The target is subunit F of the V-type ATP synthase from Acholeplasmataceae: MEEKIVAIGTNGNVLLFNSIGITSFVLKPEEVNNKIKELVSKNIEIFIVSENLESVIKPMQEKYKDSPYPIFLMVPIDHKASGVGTEKVRENVKTAIGIDIFKED

The starting binder is an 85-residue minibinder: MSYEELFERFMKKNPKRLEELSEEIEELEDPELADYMFDVLSGLIDSLYKLSKNEKVREELLEEFMDKIEKMMDVFEELIEEARN

Folding the sequences together gives this model.
């Protein structure tokens, strides 16, 4: 079984995606493109990427524009980088399903 | 079957669920959490629509993405239930 979809964001909000079986990465903007290159070499086909990283990943979008994969999907995952929403989501998910999905691996 | 037809089947399969979930999110007494859940869910649905129009995306991957959205709806339903208790 190979993972084909990952999520990338700049704060803990992206870790919500672990709860649905999507490996998620909290990265500094300068780390993102190297991680994308690494994951493409591992056959990742879909990247769910925080909208605030659009300008950062533009070179990657250009590099792969003529290929069917990878596909970059911009989602507002880092919406309100205050951290308040992230903490409440983390607490509720941890209580509801008994798994701390915001723990980085 | 065309990918647009798969997307329409997903939306048809889930119309009451999406409507009900959206209403429950709006009823949360935490507007920041509600905004976050809505933005994520609507962003995922928009992404599914874009994928469904991309003829180069294989059907198996599109179906996997649909399954992930359904799982996210499950997670949000559980979060809402926990927040009410």
């Amino acid at each position: 079984m190979e993972e084909k979809i990952v999520a990338i964001g700049t704060n803990g909000n992206v870790l919500l995606f672990n709860s649905i079986g999507i490996t998620s990465f909290v990265l500094k903007p300068e780390e993102v493109n190297n991680k994308i290159k690494e994951l493409v070499s591992k056959n990742i086909e879909i990247f769910i990427v925080s909208e605030n990283l659009e300008s950062v990943i533009k070179p990657m979008q250009e590099k792969y524009k003529d290929s069917p994969y990878p596909i970059f999907l911009m989602v507002p995952i880092d919406h309100k980088a205050s951290g308040v929403g992230t903490e409440k989501v983390r607490e509720n998910v941890k209580t509801a399903i008994g798994i701390d999905i915001f723990k980085e691996d | 079957m065309s990918y647009e037809e798969l997307f329409e089947r997903f939306m048809k399969k889930n119309p009451k669920r999406l409507e009900e979930l959206s209403e429950e999110i709006e009823e949360l007494e935490d507007p920041e959490l509600a905004d976050y859940m809505f933005d994520v869910l609507s962003g995922l649905i928009d992404s599914l629509y874009k994928l469904s129009k991309n003829e180069k995306v294989r059907e198996e991957l599109l179906e996997e993405f649909m399954d992930k959205i359904e799982k996210m709806m499950d997670v949000f339903e559980e979060l809402i239930e926990e927040a009410r208790n």

The site is largely hydrophobic. The target presents Leu16, Phe17 and Ile20 on a helix and Ile5, Ile46, Ile48, Ile71 and Leu73 on strands, and the binder lays its second and third helices across them. Another helical stretch of the target carries Val89, Asn92, Val93 and Ile97. Every structure and binding effect described here is computed, not measured.

## Variant 1: P15A and E19K

With P15A and E19K, predicted affinity goes up from the starting design. Neither Pro15 nor Glu19, both in binder helix 1, has a steady partner on the target. Ala15 now grazes target Ile101, and Lys19 grazes Ile97 and Ile101. Such light contacts explain little. Replacing proline may steady the helix, but the two swaps cannot be judged separately. Both are carried forward as the running best.

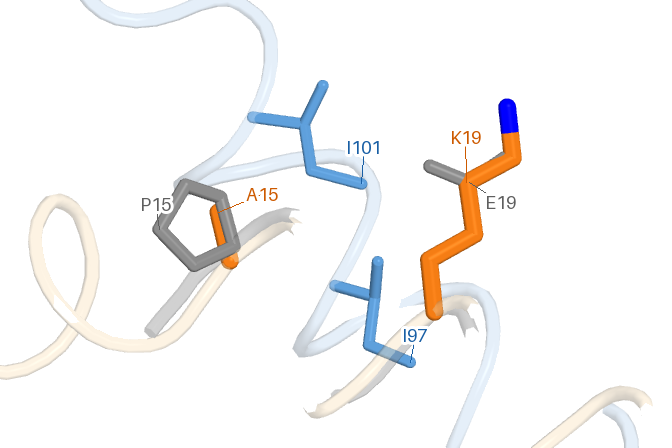
P15A and E19K near target Ile97 and Ile101, with old side chains in gray, new ones in orange and target residues in blue. In every panel, a dashed line is a polar contact in that particular model; the text counts only contacts that most of the models share.

## Variant 2: Y36F and F65E

For binding to the target, Y36F with F65E is predicted to be strongly detrimental. In binder helix 2, Phe36 still rests against target Asn13, Leu16 and Ile77 but loses the hydrogen bond to the Asn13 backbone. In helix 3, Glu65 gives up the phenylalanine's packing against target Ile48 and Leu73, and the binder shifts. A carboxylate on this hydrophobic surface is a plausible cause, though either swap may contribute. Both are dropped.

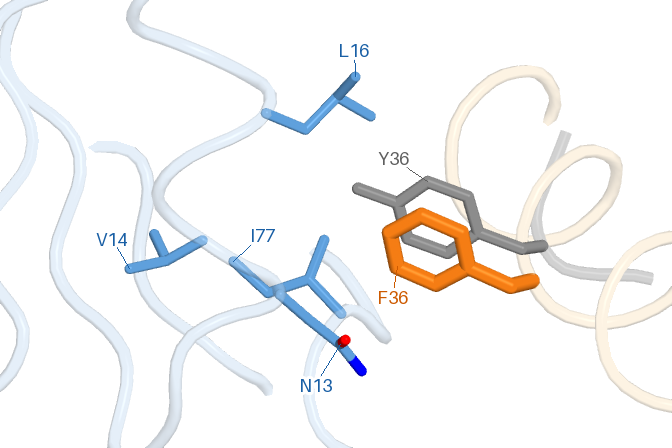
Y36F beside target Asn13, Val14, Leu16 and Ile77.

## Variant 3: S22I

The S22I variant's predicted affinity stays about level with the running best. Ser22, in binder helix 1, only brushes target Val93 and Ile97, whereas isoleucine settles against target Phe102. Other contacts appear, including binder Phe7 against target Ile97, yet they bring no clear benefit. Serine stays.

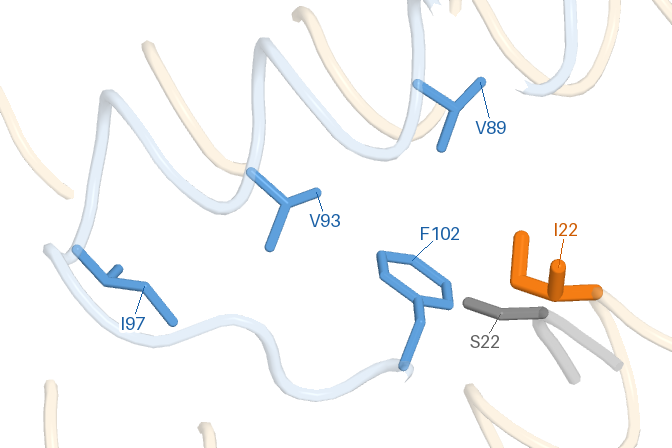
S22I among target Val89, Val93, Ile97 and Phe102.

## Variant 4: S42T and K50E

When S42T and K50E are applied, binding is expected to persist essentially unchanged. Both lie in binder helix 2. Ser42 sits against target Asn92 and Val93, while Thr42 meets Phe102 as the binder repositions, perhaps an even trade. Binder position 50 has no lasting contact with either charge. Neither swap is kept.

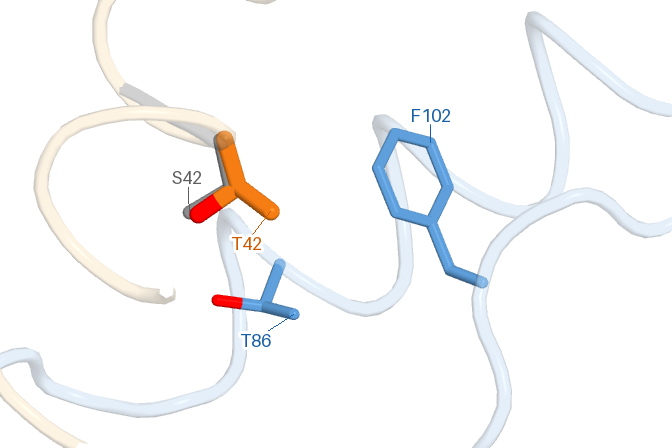
S42T near target Thr86 and Phe102.

## Variant 5: V57I and E64P

With V57I and E64P, predicted affinity goes sharply down. In the binder's loop, Val57 skims target Tyr69 and Ile71, and the larger Ile57 packs against Pro68 and Ile71. Binder Pro64, however, loses the glutamate's contact with target Ile5. The binder moves, and its Tyr36 loses packing with target Leu16. Proline lacks the amide hydrogen that a helix needs, so distortion of helix 3 is a likely explanation. The pair is discarded.

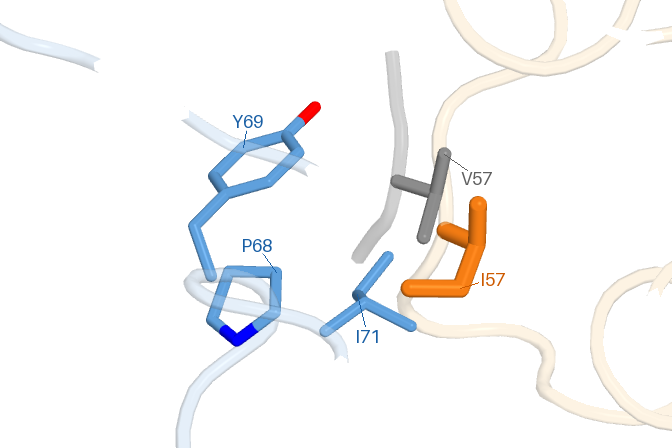
V57I beside target Pro68, Tyr69 and Ile71.

## Variant 6: L18V and E32D

For modelled binding, L18V with E32D is neutral. Leu18 in binder helix 1 contacts target Ile97, and Glu32 in helix 2 contacts target Ala81. Both shorter replacements lose steady contact, which suggests that these two interactions contribute little at this stage. The running best is unchanged.

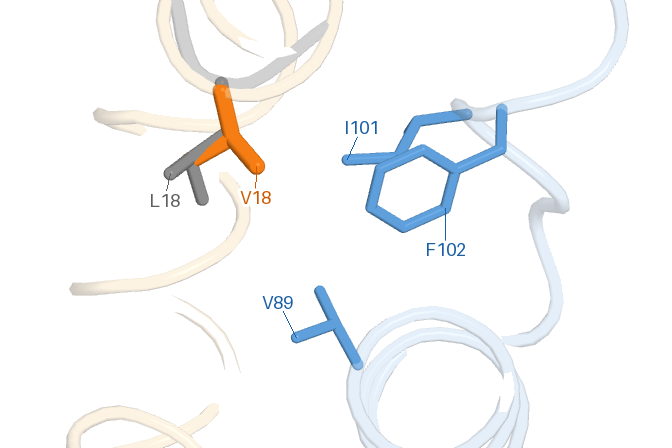
L18V with target Val89, Ile101 and Phe102.

## Variant 7: D39E and K56L

The variant carrying D39E and K56L is predicted to stay level with the running best. In binder helix 2, Glu39 preserves the aspartate's packing with target Pro76 and His79 and its hydrogen bond to His79, though not its contact with Val89. In the binder's loop, Leu56 leans on target Pro68 as lysine does. Similar contacts plausibly give a similar result, and neither swap is adopted.

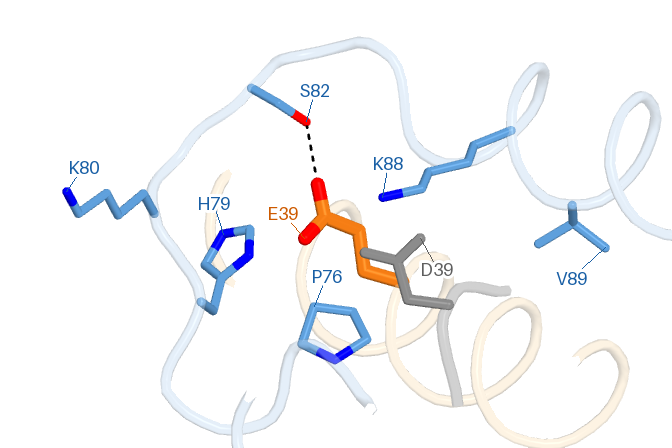
D39E near target Pro76, His79, Ser82 and Val89.

## Variant 8: K56H

When K56H is applied, the modelled hold on the target remains about the same. Histidine retains the binder loop's contact with target Pro68 and adds a backbone hydrogen bond to Tyr69, while the binder shifts and its Asp35 leaves target His79. Lysine, leucine and histidine all reach Pro68, so this position appears permissive. Binder Lys56 is retained.

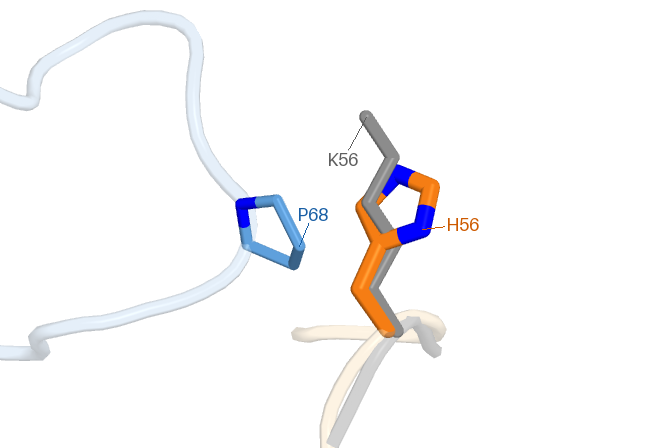
K56H beside target Pro68.

## Variant 9: L44R and S47K

With L44R and S47K, predicted affinity drops steeply. In binder helix 2, Leu44 lies against target Phe17 and Ser47 against target Leu73. The variant cannot be placed reliably on the target, so its contacts are unknown. Two long, positively charged side chains would presumably be costly to bury against this nonpolar surface. Neither goes forward.

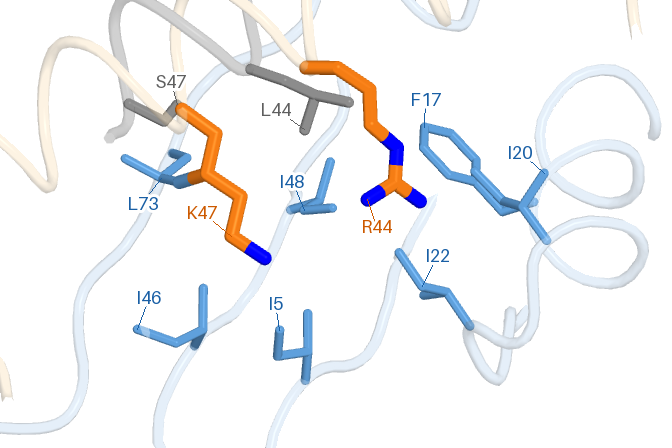
L44R and S47K with target Phe17, Leu73 and nearby isoleucines.

## Variant 10: D35L and F38M

For binding to the target, D35L with F38M is predicted to be beneficial. In binder helix 2, Asp35 contacts target His79 and hydrogen-bonds to Thr86, whereas Leu35 only brushes Ala81, Gly83 and Thr86. Binder Phe38 packs against target Val89 alone, while Met38 spreads across Gly85, Thr86 and Val89.

The binder also resettles, bringing its Met11 against target Asn92 and Val93 and its Lys12 against Ile97, while its Tyr36 and Asp39 lose some contacts. Flexible methionine may fit this target helix better than a rigid ring, but the gain belongs to the pair. Both swaps join the running best.

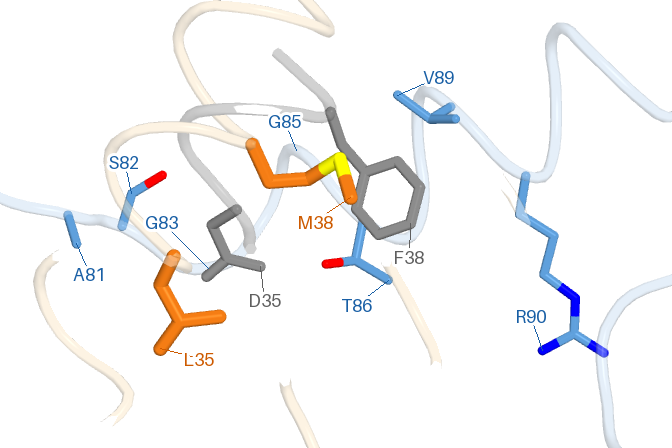
D35L and F38M near target Ala81, Gly83, Gly85, Thr86 and Val89.

## Variant 11: K50E

The K50E variant's computed affinity remains close to that of the running best. As in variant 4, neither lysine nor glutamate at this position in binder helix 2 engages the target steadily, which probably explains why reversing the charge matters so little. Lysine stays.

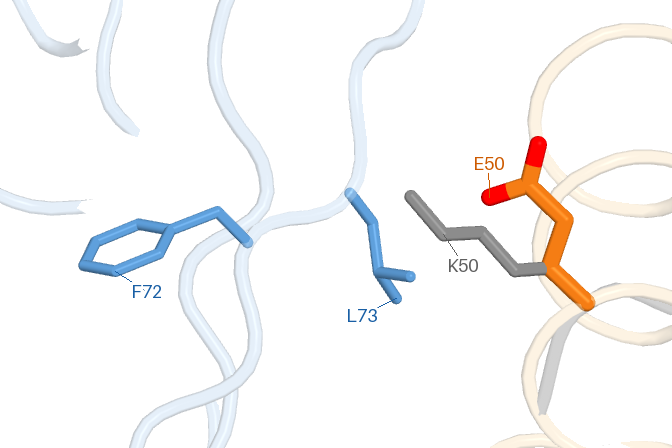
K50E with target Phe72 and Leu73.

## Variant 12: V40A and R58H

When V40A and R58H are applied, binding is expected to weaken. In binder helix 2, Ala40 loses the valine's packing against target Phe17 and makes only glancing contacts. In the binder's loop, His58 keeps the backbone hydrogen bond to target Tyr69 and packs against that residue, but the arginine's salt bridge to target Glu45 is gone. Histidine is shorter and mostly uncharged, making it a poor substitute in an ion pair. Either loss could account for the decline, and both swaps are dropped.

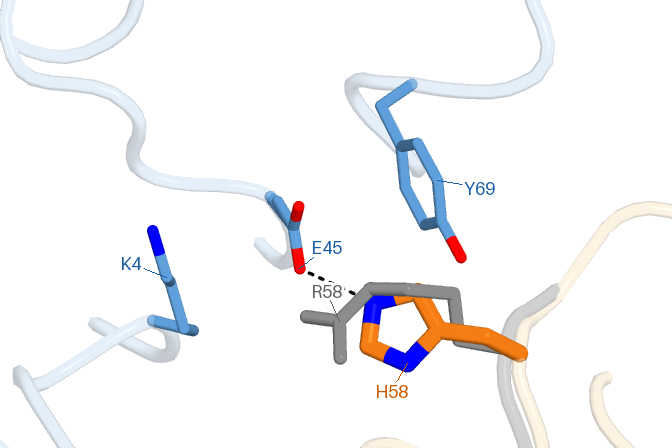
R58H near target Lys4, Glu45 and Tyr69.

## Variant 13: L44G and V75M

With L44G and V75M, predicted affinity is flat. Gly44 in binder helix 2 gives up the leucine's contact with target Phe17. In helix 3, binder Val75 skims target Leu16, Ser19 and Ile20, and the longer methionine packs against Ile20. That gain may offset the loss, or binder Leu44 may be dispensable. Either reading suggests that variant 9 suffers more from added charge or bulk than from the missing leucine. The running best stands.

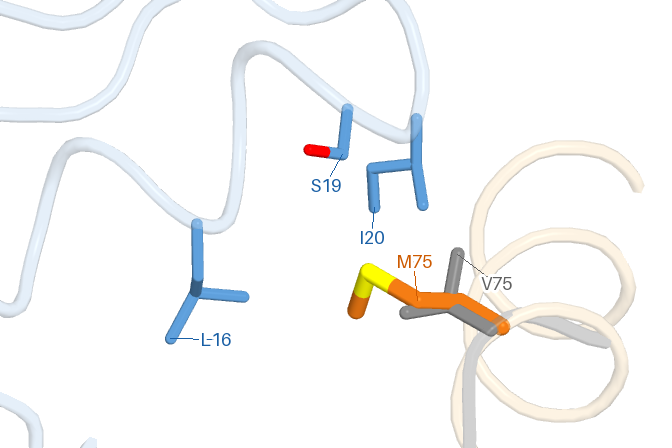
V75M beside target Leu16, Ser19 and Ile20.

## Variant 14: G43D and E64D

For modelled binding, G43D with E64D is detrimental. Gly43 in binder helix 2 lightly touches target Val75 and Pro76. Aspartate packs against both and forms a salt bridge with target Lys88. In binder helix 3, however, the shorter Asp64 scarcely reaches target Ile5, Phe65 leaves target Ile48, and Lys68 loses its hydrogen bond to the backbone of target Ile20. Crowding at position 43 or reduced reach at 64 may outweigh the new ion pair. Neither swap is kept.

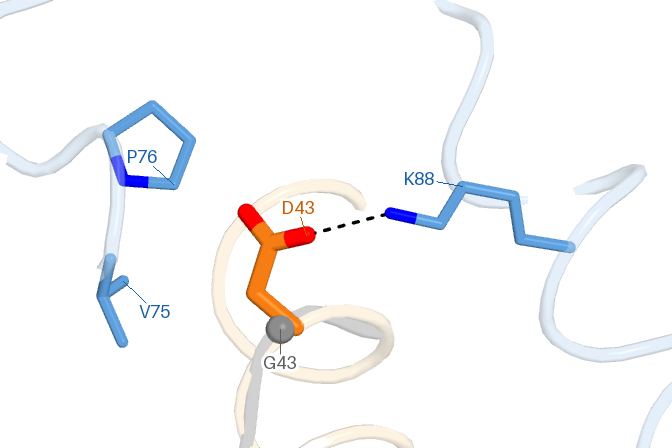
G43D beside target Val75, Pro76 and Lys88.

## Variant 15: F7Y

The F7Y variant's predicted affinity rises above the running best. Phe7 in binder helix 1 has no steady target contact, while tyrosine just reaches target Asn92 and Ala96. Its hydroxyl may suit a partly exposed edge next to an asparagine, although contacts this faint do not fully explain the gain. The swap is carried forward.

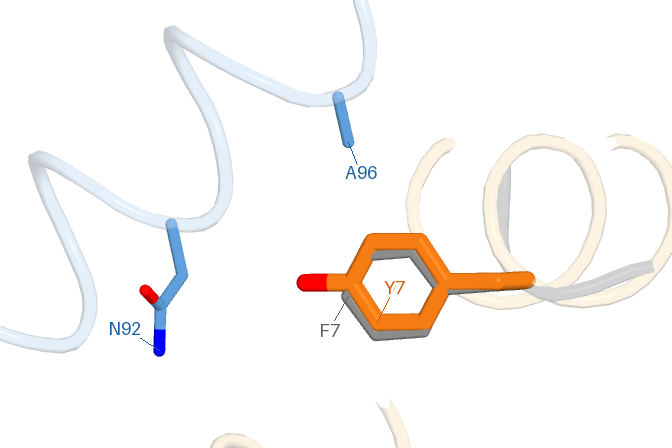
F7Y near target Asn92 and Ala96.

## Variant 16: G43D and L51S

When G43D and L51S are applied, binding is expected to weaken greatly. Binder Asp43 again pairs with target Lys88, and binder Phe65 and Lys68 lose the same contacts as in variant 14, which casts suspicion on the shared swap. Further along helix 2, small, polar Ser51 loses the leucine's packing against target Ile71 and Leu73. Uncovering these hydrophobic strand residues probably adds to the damage. Both swaps are rejected.

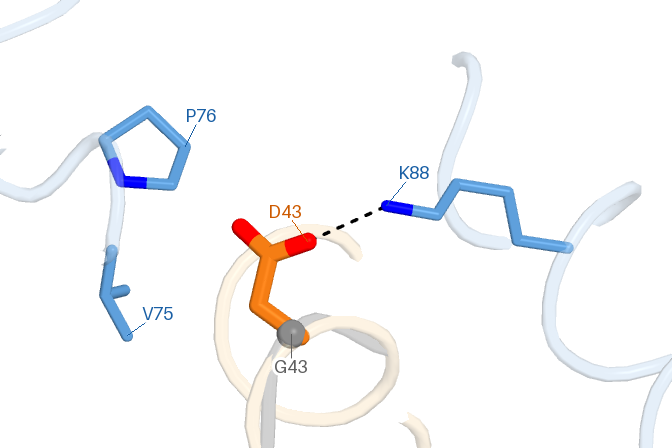
G43D, here paired with L51S, near target Val75, Pro76 and Lys88.

## What the target wants

The best design overall carries F7Y, P15A, E19K, D35L and F38M, and is predicted to bind far better than the start: MSYEELYERFMKKNAKRLKELSEEIEELEDPELALYMMDVLSGLIDSLYKLSKNEKVREELLEEFMDKIEKMMDVFEELIEEARN

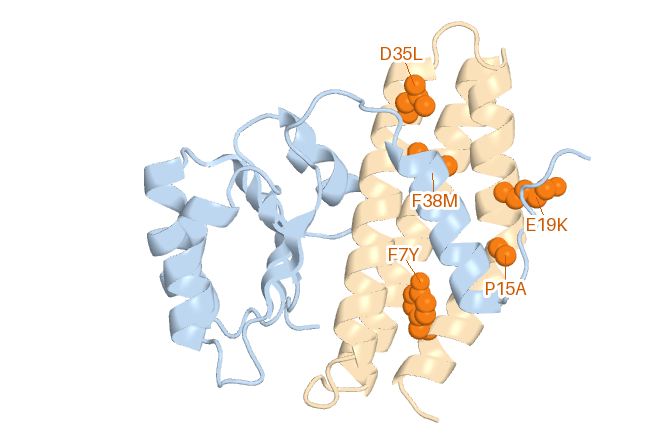
The final complex, with the target in pale blue, the binder in pale orange and the side chains changed from the start as orange spheres.

The predictions favor a hydrophobic center on binder helices 2 and 3. Binder Leu51, Leu61 and Phe65 cover the target's strands, while Val40 and Met72 cover target Leu16 and Phe17. Around them, the favored polar side chains have the reach to meet specific partners: binder Arg58 pairs with target Glu45, binder Tyr36 and Lys68 hydrogen-bond to the target backbone, and either acid at binder position 39 bonds to target His79.

The predicted gains come at the edge, along the target stretch from Gly85 to Phe102. There the favored binder residues are Tyr7, Ala15 together with Lys19, and Leu35 together with Met38. Binder positions 22, 42, 50 and 56 tolerate the alternatives tried.

The predictions argue against charges at binder positions 44, 47 and 65, aspartate in place of Gly43, proline within helix 3, and smaller side chains at 40, 51, 58 and 64, though each warning rests on paired swaps. They favor preserving the hydrophobic center over adding a salt bridge at its expense.